# Reading a nanobody interface on a GLPGLI family protein

A phenylalanine on a β-strand offers its aromatic ring to a binder at this site on the target, a GLPGLI family protein from Parabacteroides. Elsewhere in the site lie a proline-containing loop and a helix that mixes acidic and nonpolar side chains. Every structure and outcome here is computed, and none is measured.

Target sequence: MKYQITFIIFLISLITETGYAQRKSIYLLDDFTQGVVLMKNGAKTNALLNYDGSNRKMKFKQQDEIMILTNTQAIDTVFIASHKFIPYSRNFLEVVEMPNGNLYINWSLRELYKGRQGAYGYANQSTTTTSINTSFYNKGYYKVENPDIMEEINDNDYWFFRTDKPVKFRNEKSLLKLFPGKEELIRIYIKEHNINMKNPEQVIELSNYCMGL

Starting nanobody: EVQLVESGGGVVQPGGSLRLSCAASGFTFSKYSMYWYRQAAGIERELIASIYTKGGALYVKSVKGRFTISRDNSENTMYLQMNSLRAEDTGLYYCAKPNYELPSGRGSSPDDYYYWGQGTLVTVSS

Computed backbone of the complex, before any changes:
Amino acid sequence: MKYQITFIIFLISLITETGYAQRKSIYLLDDFTQGVVLMKNGAKTNALLNYDGSNRKMKFKQQDEIMILTNTQAIDTVFIASHKFIPYSRNFLEVVEMPNGNLYINWSLRELYKGRQGAYGYANQSTTTTSINTSFYNKGYYKVENPDIMEEINDNDYWFFRTDKPVKFRNEKSLLKLFPGKEELIRIYIKEHNINMKNPEQVIELSNYCMGL
Amino acid sequence: EVQLVESGGGVVQPGGSLRLSCAASGFTFSKYSMYWYRQAAGIERELIASIYTKGGALYVKSVKGRFTISRDNSENTMYLQMNSLRAEDTGLYYCAKPNYELPSGRGSSPDDYYYWGQGTLVTVSS
Repeated sequence: MKYQITFIIFLISLITETGYAQRKSIYLLDDFTQGVVLMKNGAKTNALLNYDGSNRKMKFKQQDEIMILTNTQAIDTVFIASHKFIPYSRNFLEVVEMPNGNLYINWSLRELYKGRQGAYGYANQSTTTTSINTSFYNKGYYKVENPDIMEEINDNDYWFFRTDKPVKFRNEKSLLKLFPGKEELIRIYIKEHNINMKNPEQVIELSNYCMGL
Repeated sequence: EVQLVESGGGVVQPGGSLRLSCAASGFTFSKYSMYWYRQAAGIERELIASIYTKGGALYVKSVKGRFTISRDNSENTMYLQMNSLRAEDTGLYYCAKPNYELPSGRGSSPDDYYYWGQGTLVTVSS
């Protein structure tokens, strides 16, 4: 019953999003993938799911229509293959279970248009335009032969859920503030392992190291 | 039906080596992160190593540098190479796969979120 009502609401939201497409969707996975939406009341729904990292919306595909998963306060967990997402505020965090503790990722993906930006939109050399494919995650972009050149950028927030409060970081400076007394060890690790804080896989590795200190 | 079968456990002296295997079936192995847990007597299972779909690996502090997790997607098999074994490494070693097709109702314990093998016993005795 509830997801029948939810689907009607989703259809209205889909129409609104289609007419409101100011931000091109960048999906975390290559394809909509079989997954499960677990509700707080214990109900489960199988669906073809993907995470839109540019609009920060959980989406599902039904009969070739892409719809937004709404009513997120009633959702416990969304599982998509090996990925686990929990609602937080009005977004979803991906939960990355690591041996030394959990890392929570607030995905924020965007693209830079390299082929048509002015010459010093080419000063994008100063904005770090490398598209980084992670070994954990497929990026939601298409290879397009002889096209406009697009580069994906990860502007993620990362969270630890400590006993008394959630804390977040997005770069080396903010990470170091979370580990007082251990800053030099972390700086050495970053240097020796060539950690790029814009590469989510490398942030995961670094986070596991930090939580093991 | 998902099946995980661990093997390679045994009795070894401190400083010795063992290689554990986890043979997997009933799912598309290459699509899933896989995990090694261990459980000492009277203690909850501890996640000790993770391997992700593209082969990235993470380790708990106590085994980093001594243990190596790996996978062979063509053989649907995960491995744990354990070197420089210590007495505190004694325990039952489980491989685990995420379980996202939960029964009706909430998952009431962390164990409900994984498929588990039967475990393989590793004893490090002096």

Numbering runs sequentially along each chain, without an antibody scheme. At the start, the binder's CDR3 rests Tyr100 and Tyr113 against that phenylalanine, Phe79, while its Tyr114 hydrogen-bonds to the target's Glu97. Leu58 in CDR2 spans the target's Pro99 loop and the helix, with framework residues alongside. Each mutant is made from, and compared with, the best design so far, called the current lead. All edits are in the binder.

## The CDR2 and CDR3 surfaces

Tyr52His, in CDR2, ranks level with the starting design, which remains the current lead. Tyrosine grazes the target's Val96, whereas histidine grazes Glu201, and the binder's Val60 loses its contact with target Pro99. One marginal contact seems to be worth about as much as the other.

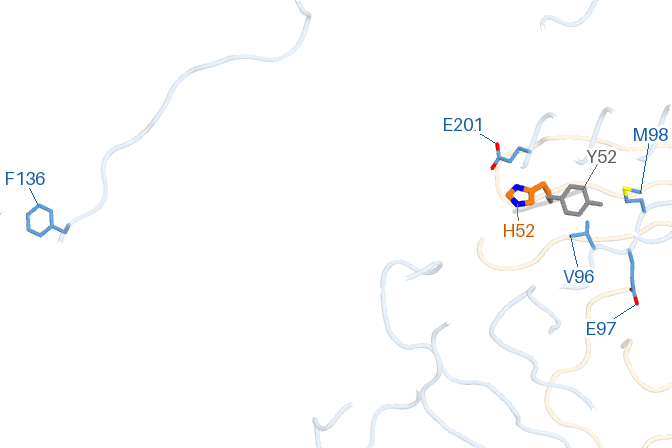
Tyr52His near target Val96 and Glu201, with the old side chain in gray, the new one in orange and target residues in blue. Only one of the repeated predictions is pictured each time, with dashes for its possible hydrogen bonds; the text follows the consensus of the predictions, so the two can differ.

Tyr100Met and Glu101Gly, made together in CDR3, rank lower. In the current lead, the tyrosine lies against the target's Phe79, Ala81 and Ser82, and the glutamate just reaches Val36. The mutant cannot be placed reliably. Losing the ring could be responsible, as could the flexibility that glycine adds.

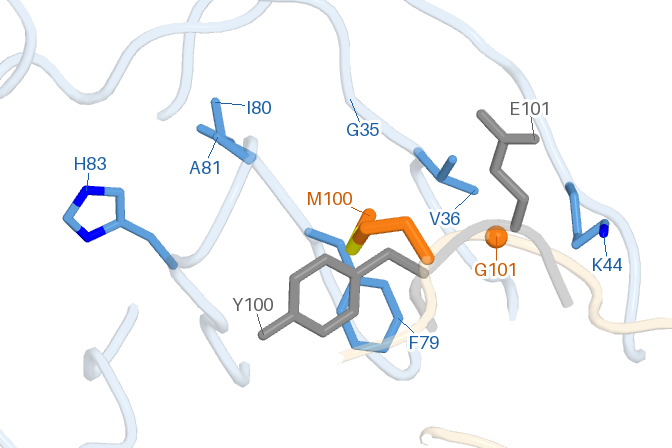
Tyr100Met and Glu101Gly laid onto the earlier design's pose, near target Val36, Phe79 and Ala81.

The combination of Tyr52Arg, Pro98Leu and Asp111Asn is predicted to bind much more tightly and becomes the current lead. Arg52 trades a faint contact with the target's Val96 for packing against Glu201 and Ile204 on the helix, and forms a salt bridge with Glu201. In CDR3, Leu98 meets the target's Phe79 and Ser82, where proline had no lasting contact. Position 111 has no steady partner before or after. The charge pair and the added nonpolar packing are both plausible causes, but this mutant cannot separate them.

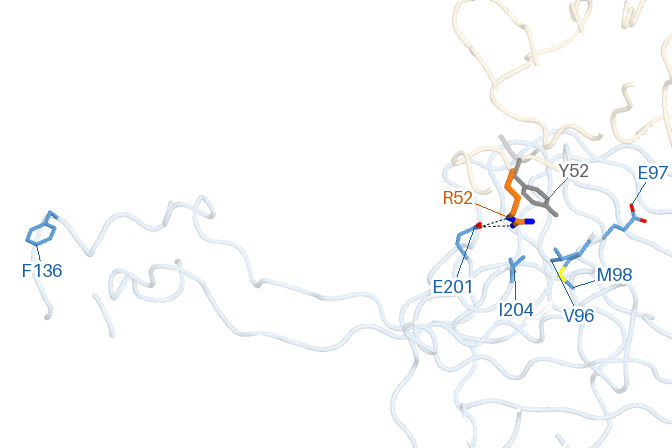
Tyr52Arg with target Val96, Glu201 and Ile204.

Leu58Gln in CDR2, paired with Arg106Thr in CDR3, is expected to hurt badly. Leu58 lies across the target's Met98, Pro99, Ile204, Glu205 and Asn208, while Arg106 only brushes Leu38. No dependable binding arrangement emerges for the mutant. A polar amide on that partly nonpolar patch is the likelier culprit, though the edits are not tested apart.

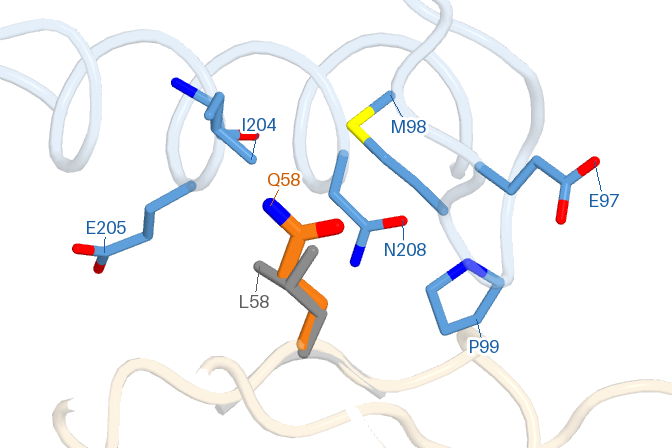
Leu58Gln laid onto the earlier design's pose, among target Met98, Pro99, Ile204 and Asn208.

## CDR1 and its neighboring loops

Tyr32Val, in CDR1, ranks higher and is carried forward. Tyrosine packs against the target's loop residues Ala81 and Ser82, while valine only skims Ser82. The contacts do not explain the gain, a reminder that more contact need not mean a higher rank.

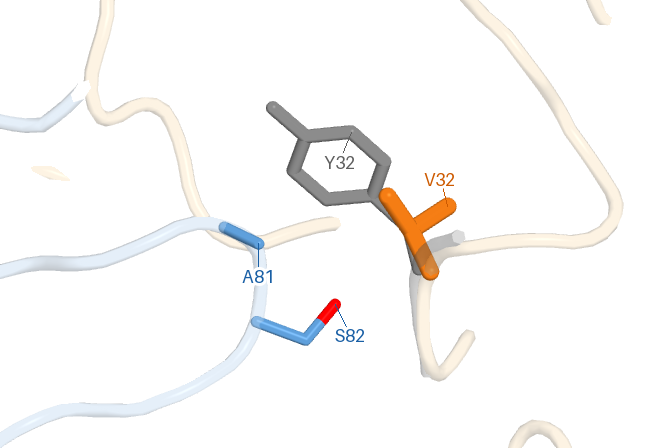
Tyr32Val beside target Ala81 and Ser82.

Val32Ser makes no appreciable difference, so valine stays. Serine gives up the light touch on the target's Ser82 and finds no steady replacement, which suggests that this touch contributes little.

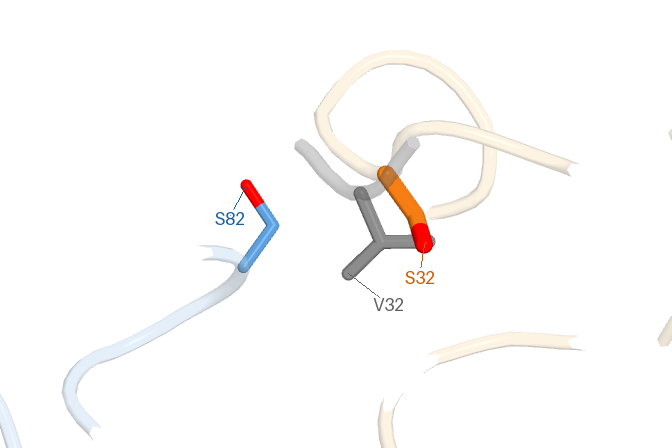
Val32Ser beside target Ser82.

Back in CDR2, Arg52Lys is predicted to weaken binding sharply. Lysine still lies against the target's Glu201, but the salt bridge and the Ile204 contact disappear, as does a backbone hydrogen bond from binder Tyr59 to target Asn100. Positive charge alone appears insufficient. Arginine's longer reach and broad guanidinium group may be what lets it pair with the acid while covering the isoleucine.

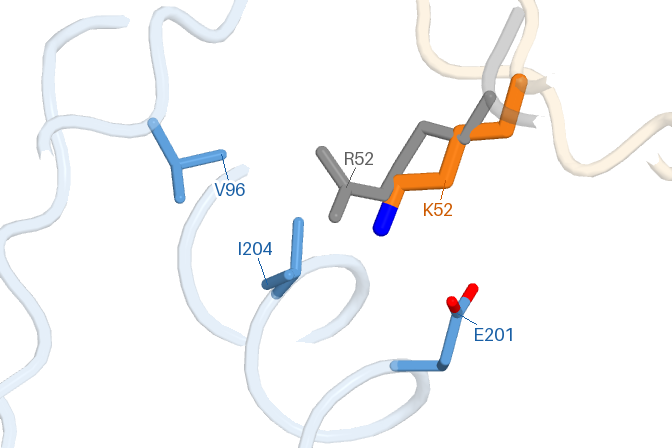
Arg52Lys with target Val96, Glu201 and Ile204.

With Gly105Ser in CDR3, the ranking holds steady and the current lead is retained. Glycine makes a glancing contact with the target's Lys44, and serine makes no persistent one. This position seems peripheral to the interface.

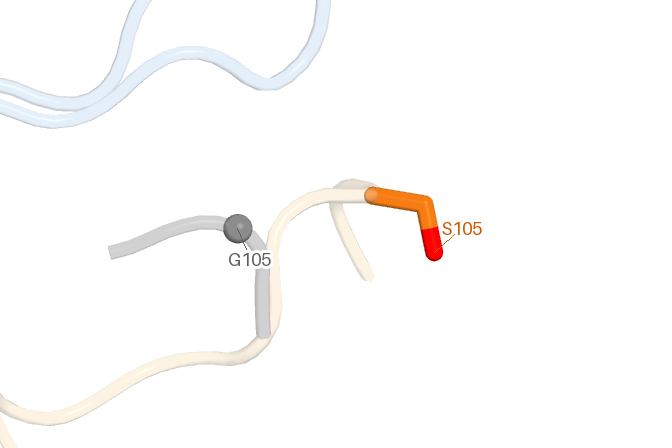
Gly105Ser, with the old binder laid onto the new pose and no target residue close enough to draw.

Ser33Arg, in CDR1, ranks far lower. Either side chain only grazes the target's Ser82, so the local contacts say little. Farther away, the binder's Tyr59 loses its backbone hydrogen bond to target Asn100, and its Lys61 stops packing against target Gly212. Accommodating the long arginine may shift how the whole nanobody sits.

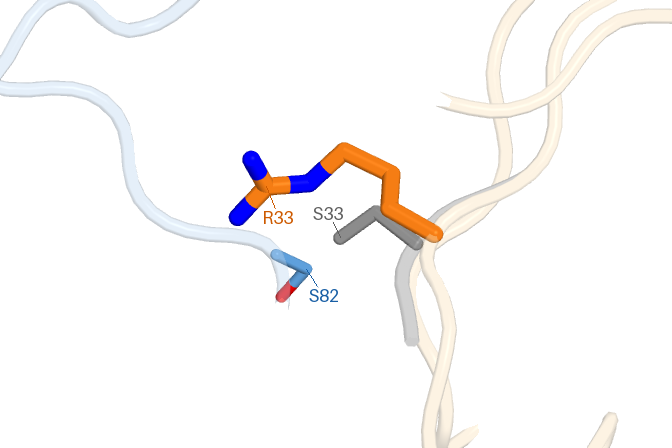
Ser33Arg beside target Ser82.

## Around the target's Glu201 and Phe79

The Arg52Asp mutant is predicted to bind far more weakly. It removes the side chain that pairs with the target's Glu201 and covers Ile204, and the modelled complex becomes uncertain. Aspartate is short and negative, so it probably forfeits the packing while bringing a like charge toward the glutamate.

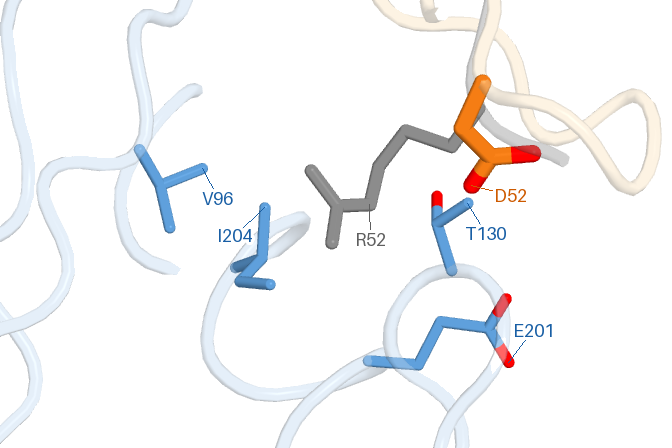
Arg52Asp with target Val96, Glu201 and Ile204.

Arg52Phe, Tyr100Leu and Ser104Tyr together rank about even with the current lead and are not kept. Phe52 retains contact with the target's Ile204 but not Glu201, and Leu100 retains Phe79 but not Ala81. The backbone bond from binder Tyr59 to target Asn100 also goes. Meanwhile, where Ser104 in CDR3 only brushes the target's Lys44, tyrosine hydrogen-bonds to the backbone of Asn41 and rests on Gly42 and Ala43. These gains may offset the losses, so an unchanged rank does not show that each edit is harmless.

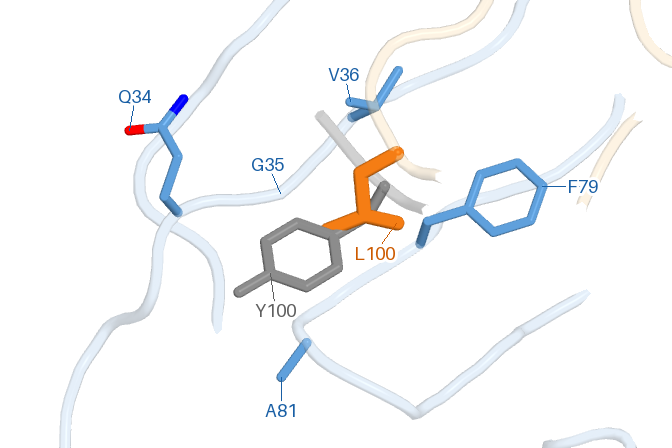
Tyr100Leu with target Val36, Phe79 and Ala81.

On its own, Arg52Tyr ranks far lower. The ring packs against the target's Val96 and Ile204 but cannot form a salt bridge with Glu201. Because this edit restores the starting residue and changes nothing else, it isolates the value of arginine in the current lead. Nonpolar contact here appears to be a poor substitute for the charge pair.

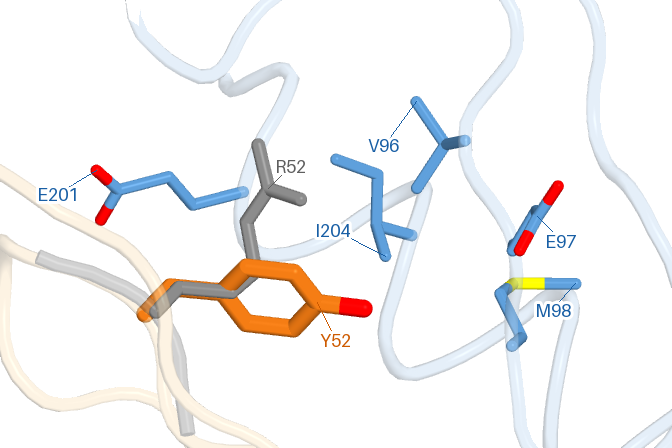
Arg52Tyr among target Val96, Glu201 and Ile204.

Val32Ile, Ser50Tyr and Tyr113Val, one edit in each CDR, are expected to hurt greatly. In the current lead, Val32 and Ser50 just reach the target's Ser82 and Pro99, respectively, while Tyr113 lies against its Leu38 and Phe79. The mutant has no trustworthy placement. Valine may be too short to cover the strand residues, or tyrosine may crowd the space near Pro99.

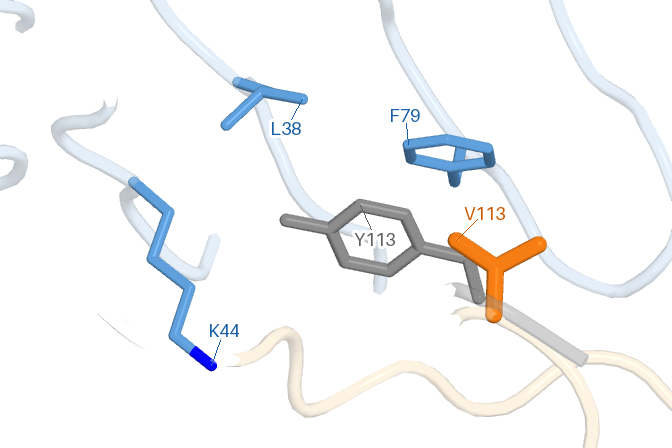
Tyr113Val with target Leu38, Lys44 and Phe79.

A mutant carrying Arg52Glu, Ser104Gly and Gly105Glu ranks much lower. Its contacts cannot be assigned with confidence. The residues replaced in CDR3 only skim the target's Lys44, whereas Arg52 supplies the salt bridge to Glu201. Charge reversal is a reasonable suspect, given the aspartate result, but the other edits may contribute.

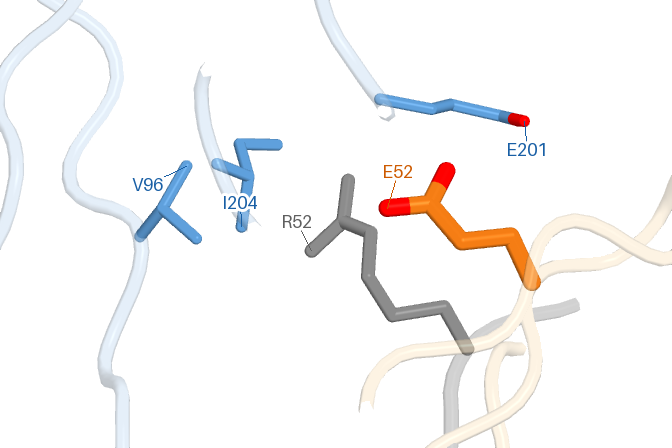
Arg52Glu with target Val96, Glu201 and Ile204.

## Between the target's Pro99 loop and helix

Leu58Val is predicted to weaken binding substantially. Leucine spans the target's Met98, Pro99, Glu205 and Asn208, while valine reaches only Pro99 and Asn208. The binder's Lys61 also loses its packing against target Gly212. Since both side chains are nonpolar, length and shape seem to matter: valine is shorter and branches closer to the backbone.

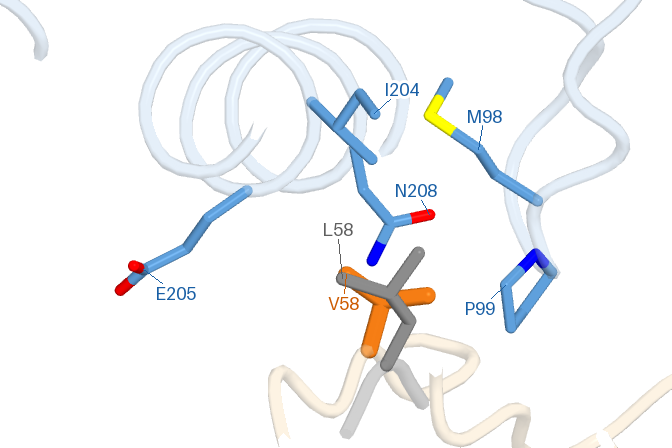
Leu58Val among target Met98, Pro99, Glu205 and Asn208.

Combining Val32Tyr, Ser50Asn and Leu58Phe sends the rank far lower. Val32 and Ser50 have only faint contacts with the target's Ser82 and Pro99, whereas Leu58 fits against both loop and helix. The mutant yields no reliable pose. A rigid phenyl ring may suit leucine's space poorly, although blame cannot be fixed on one edit.

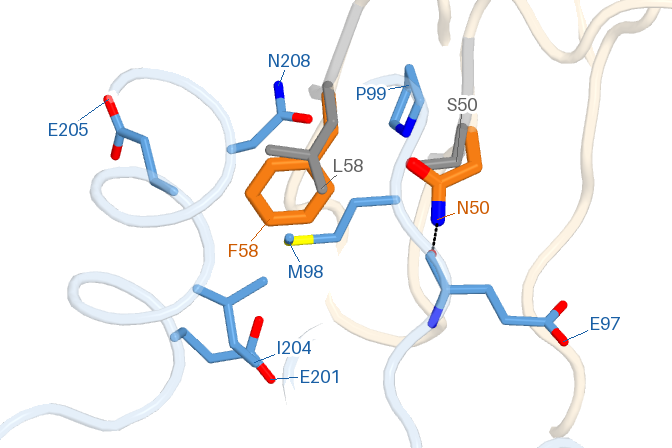
Leu58Phe and Ser50Asn with target Met98, Pro99, Glu205 and Asn208.

## The strand face and the helix flank

Tyr100Pro, in CDR3, is expected to help, and this mutant becomes the current lead. Tyrosine packs against the target's Phe79 and Ala81, while proline touches them and Val36 only lightly. In the framework, the binder's Leu47 gains contact with target Glu97. The local contacts hardly account for the gain. Proline restricts the backbone and may hold the loop in a favorable shape.

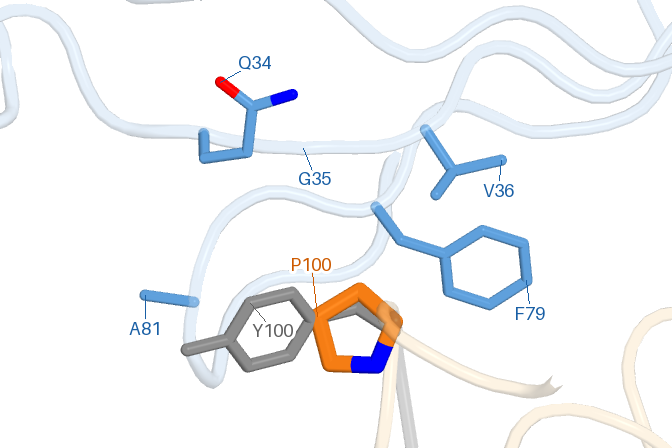
Tyr100Pro with target Val36, Phe79 and Ala81.

With Val32Tyr and Gly56Leu, the nanobody is predicted to bind more tightly, and both edits are kept. Tyr32 again lies against the target's Ala81 and Ser82. In CDR2, Leu56 reaches the target's Ile204 and Glu205, where glycine had no steady partner. The binder's Pro100 and Glu101 now pack against target Val36, and Pro100 gains a backbone hydrogen bond to target Lys44, while Leu58 lets go of Glu205. Since valine outranks tyrosine when position 32 is changed alone, Leu56 is the more plausible source of the gain, but it is never isolated and the background has changed.

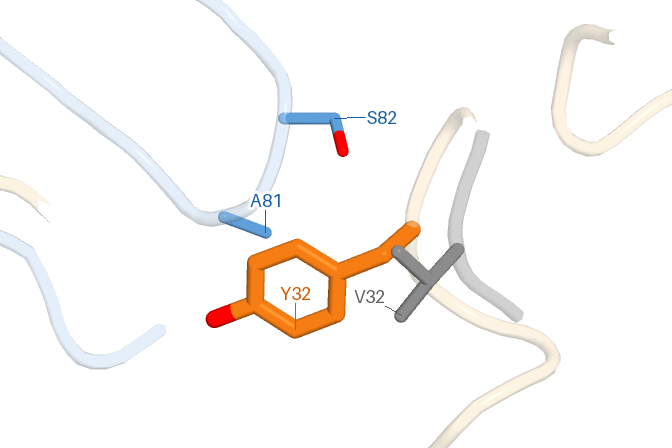
Val32Tyr beside target Ala81 and Ser82.

## The whole interface

This last mutant is the best design of the series. It ranks far higher than the start, and its interface is predicted with confidence. Its net edits are Tyr52Arg, Gly56Leu, Pro98Leu, Tyr100Pro and Asp111Asn, with position 32 back at tyrosine.

Final nanobody: EVQLVESGGGVVQPGGSLRLSCAASGFTFSKYSMYWYRQAAGIERELIASIRTKGLALYVKSVKGRFTISRDNSENTMYLQMNSLRAEDTGLYYCAKLNPELPSGRGSSPNDYYYWGQGTLVTVSS

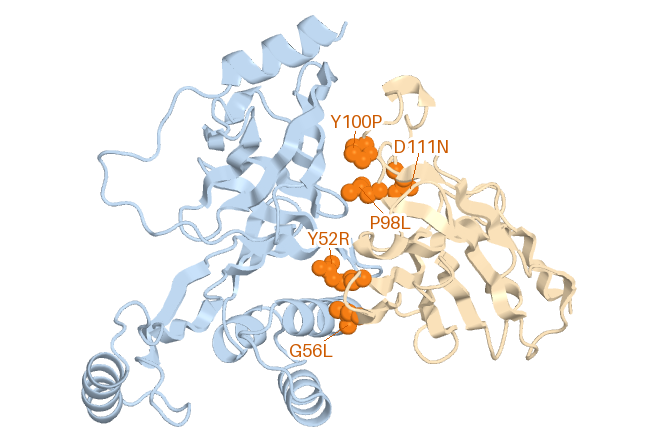
The final complex, with the target in pale blue, the binder in pale orange and side chains that differ from the start as orange spheres.

Along the target's helix, the predictions favor arginine at binder position 52, pairing with Glu201 and covering Ile204. They favor leucine at 58, against the target's Met98, Pro99 and Asn208, and probably a second leucine at 56 to extend the helix contact. Beside these, the binder's Tyr59 and Lys61 supply hydrogen bonds through the backbone, and its Tyr114 engages target Glu97.

On the strands, the preferred design surrounds the target's Phe79 with nonpolar and aromatic CDR3 side chains: Leu98, Pro100 and Tyr113. Of these, only the proline is tested alone. Binder position 32 accepts several kinds of side chain, and 105 takes glycine or serine about equally well.

The predictions argue against lysine, tyrosine or an acid at 52, a shorter side chain such as valine at 58, and arginine at 33. Glutamine or phenylalanine at 58, larger residues at 50 and valine at 113 also call for caution, though they appear only alongside other edits. At positions 52 and 58, matching charge or hydrophobicity does not seem to be enough, and the favored side chain also has the reach and shape to meet neighboring target residues together.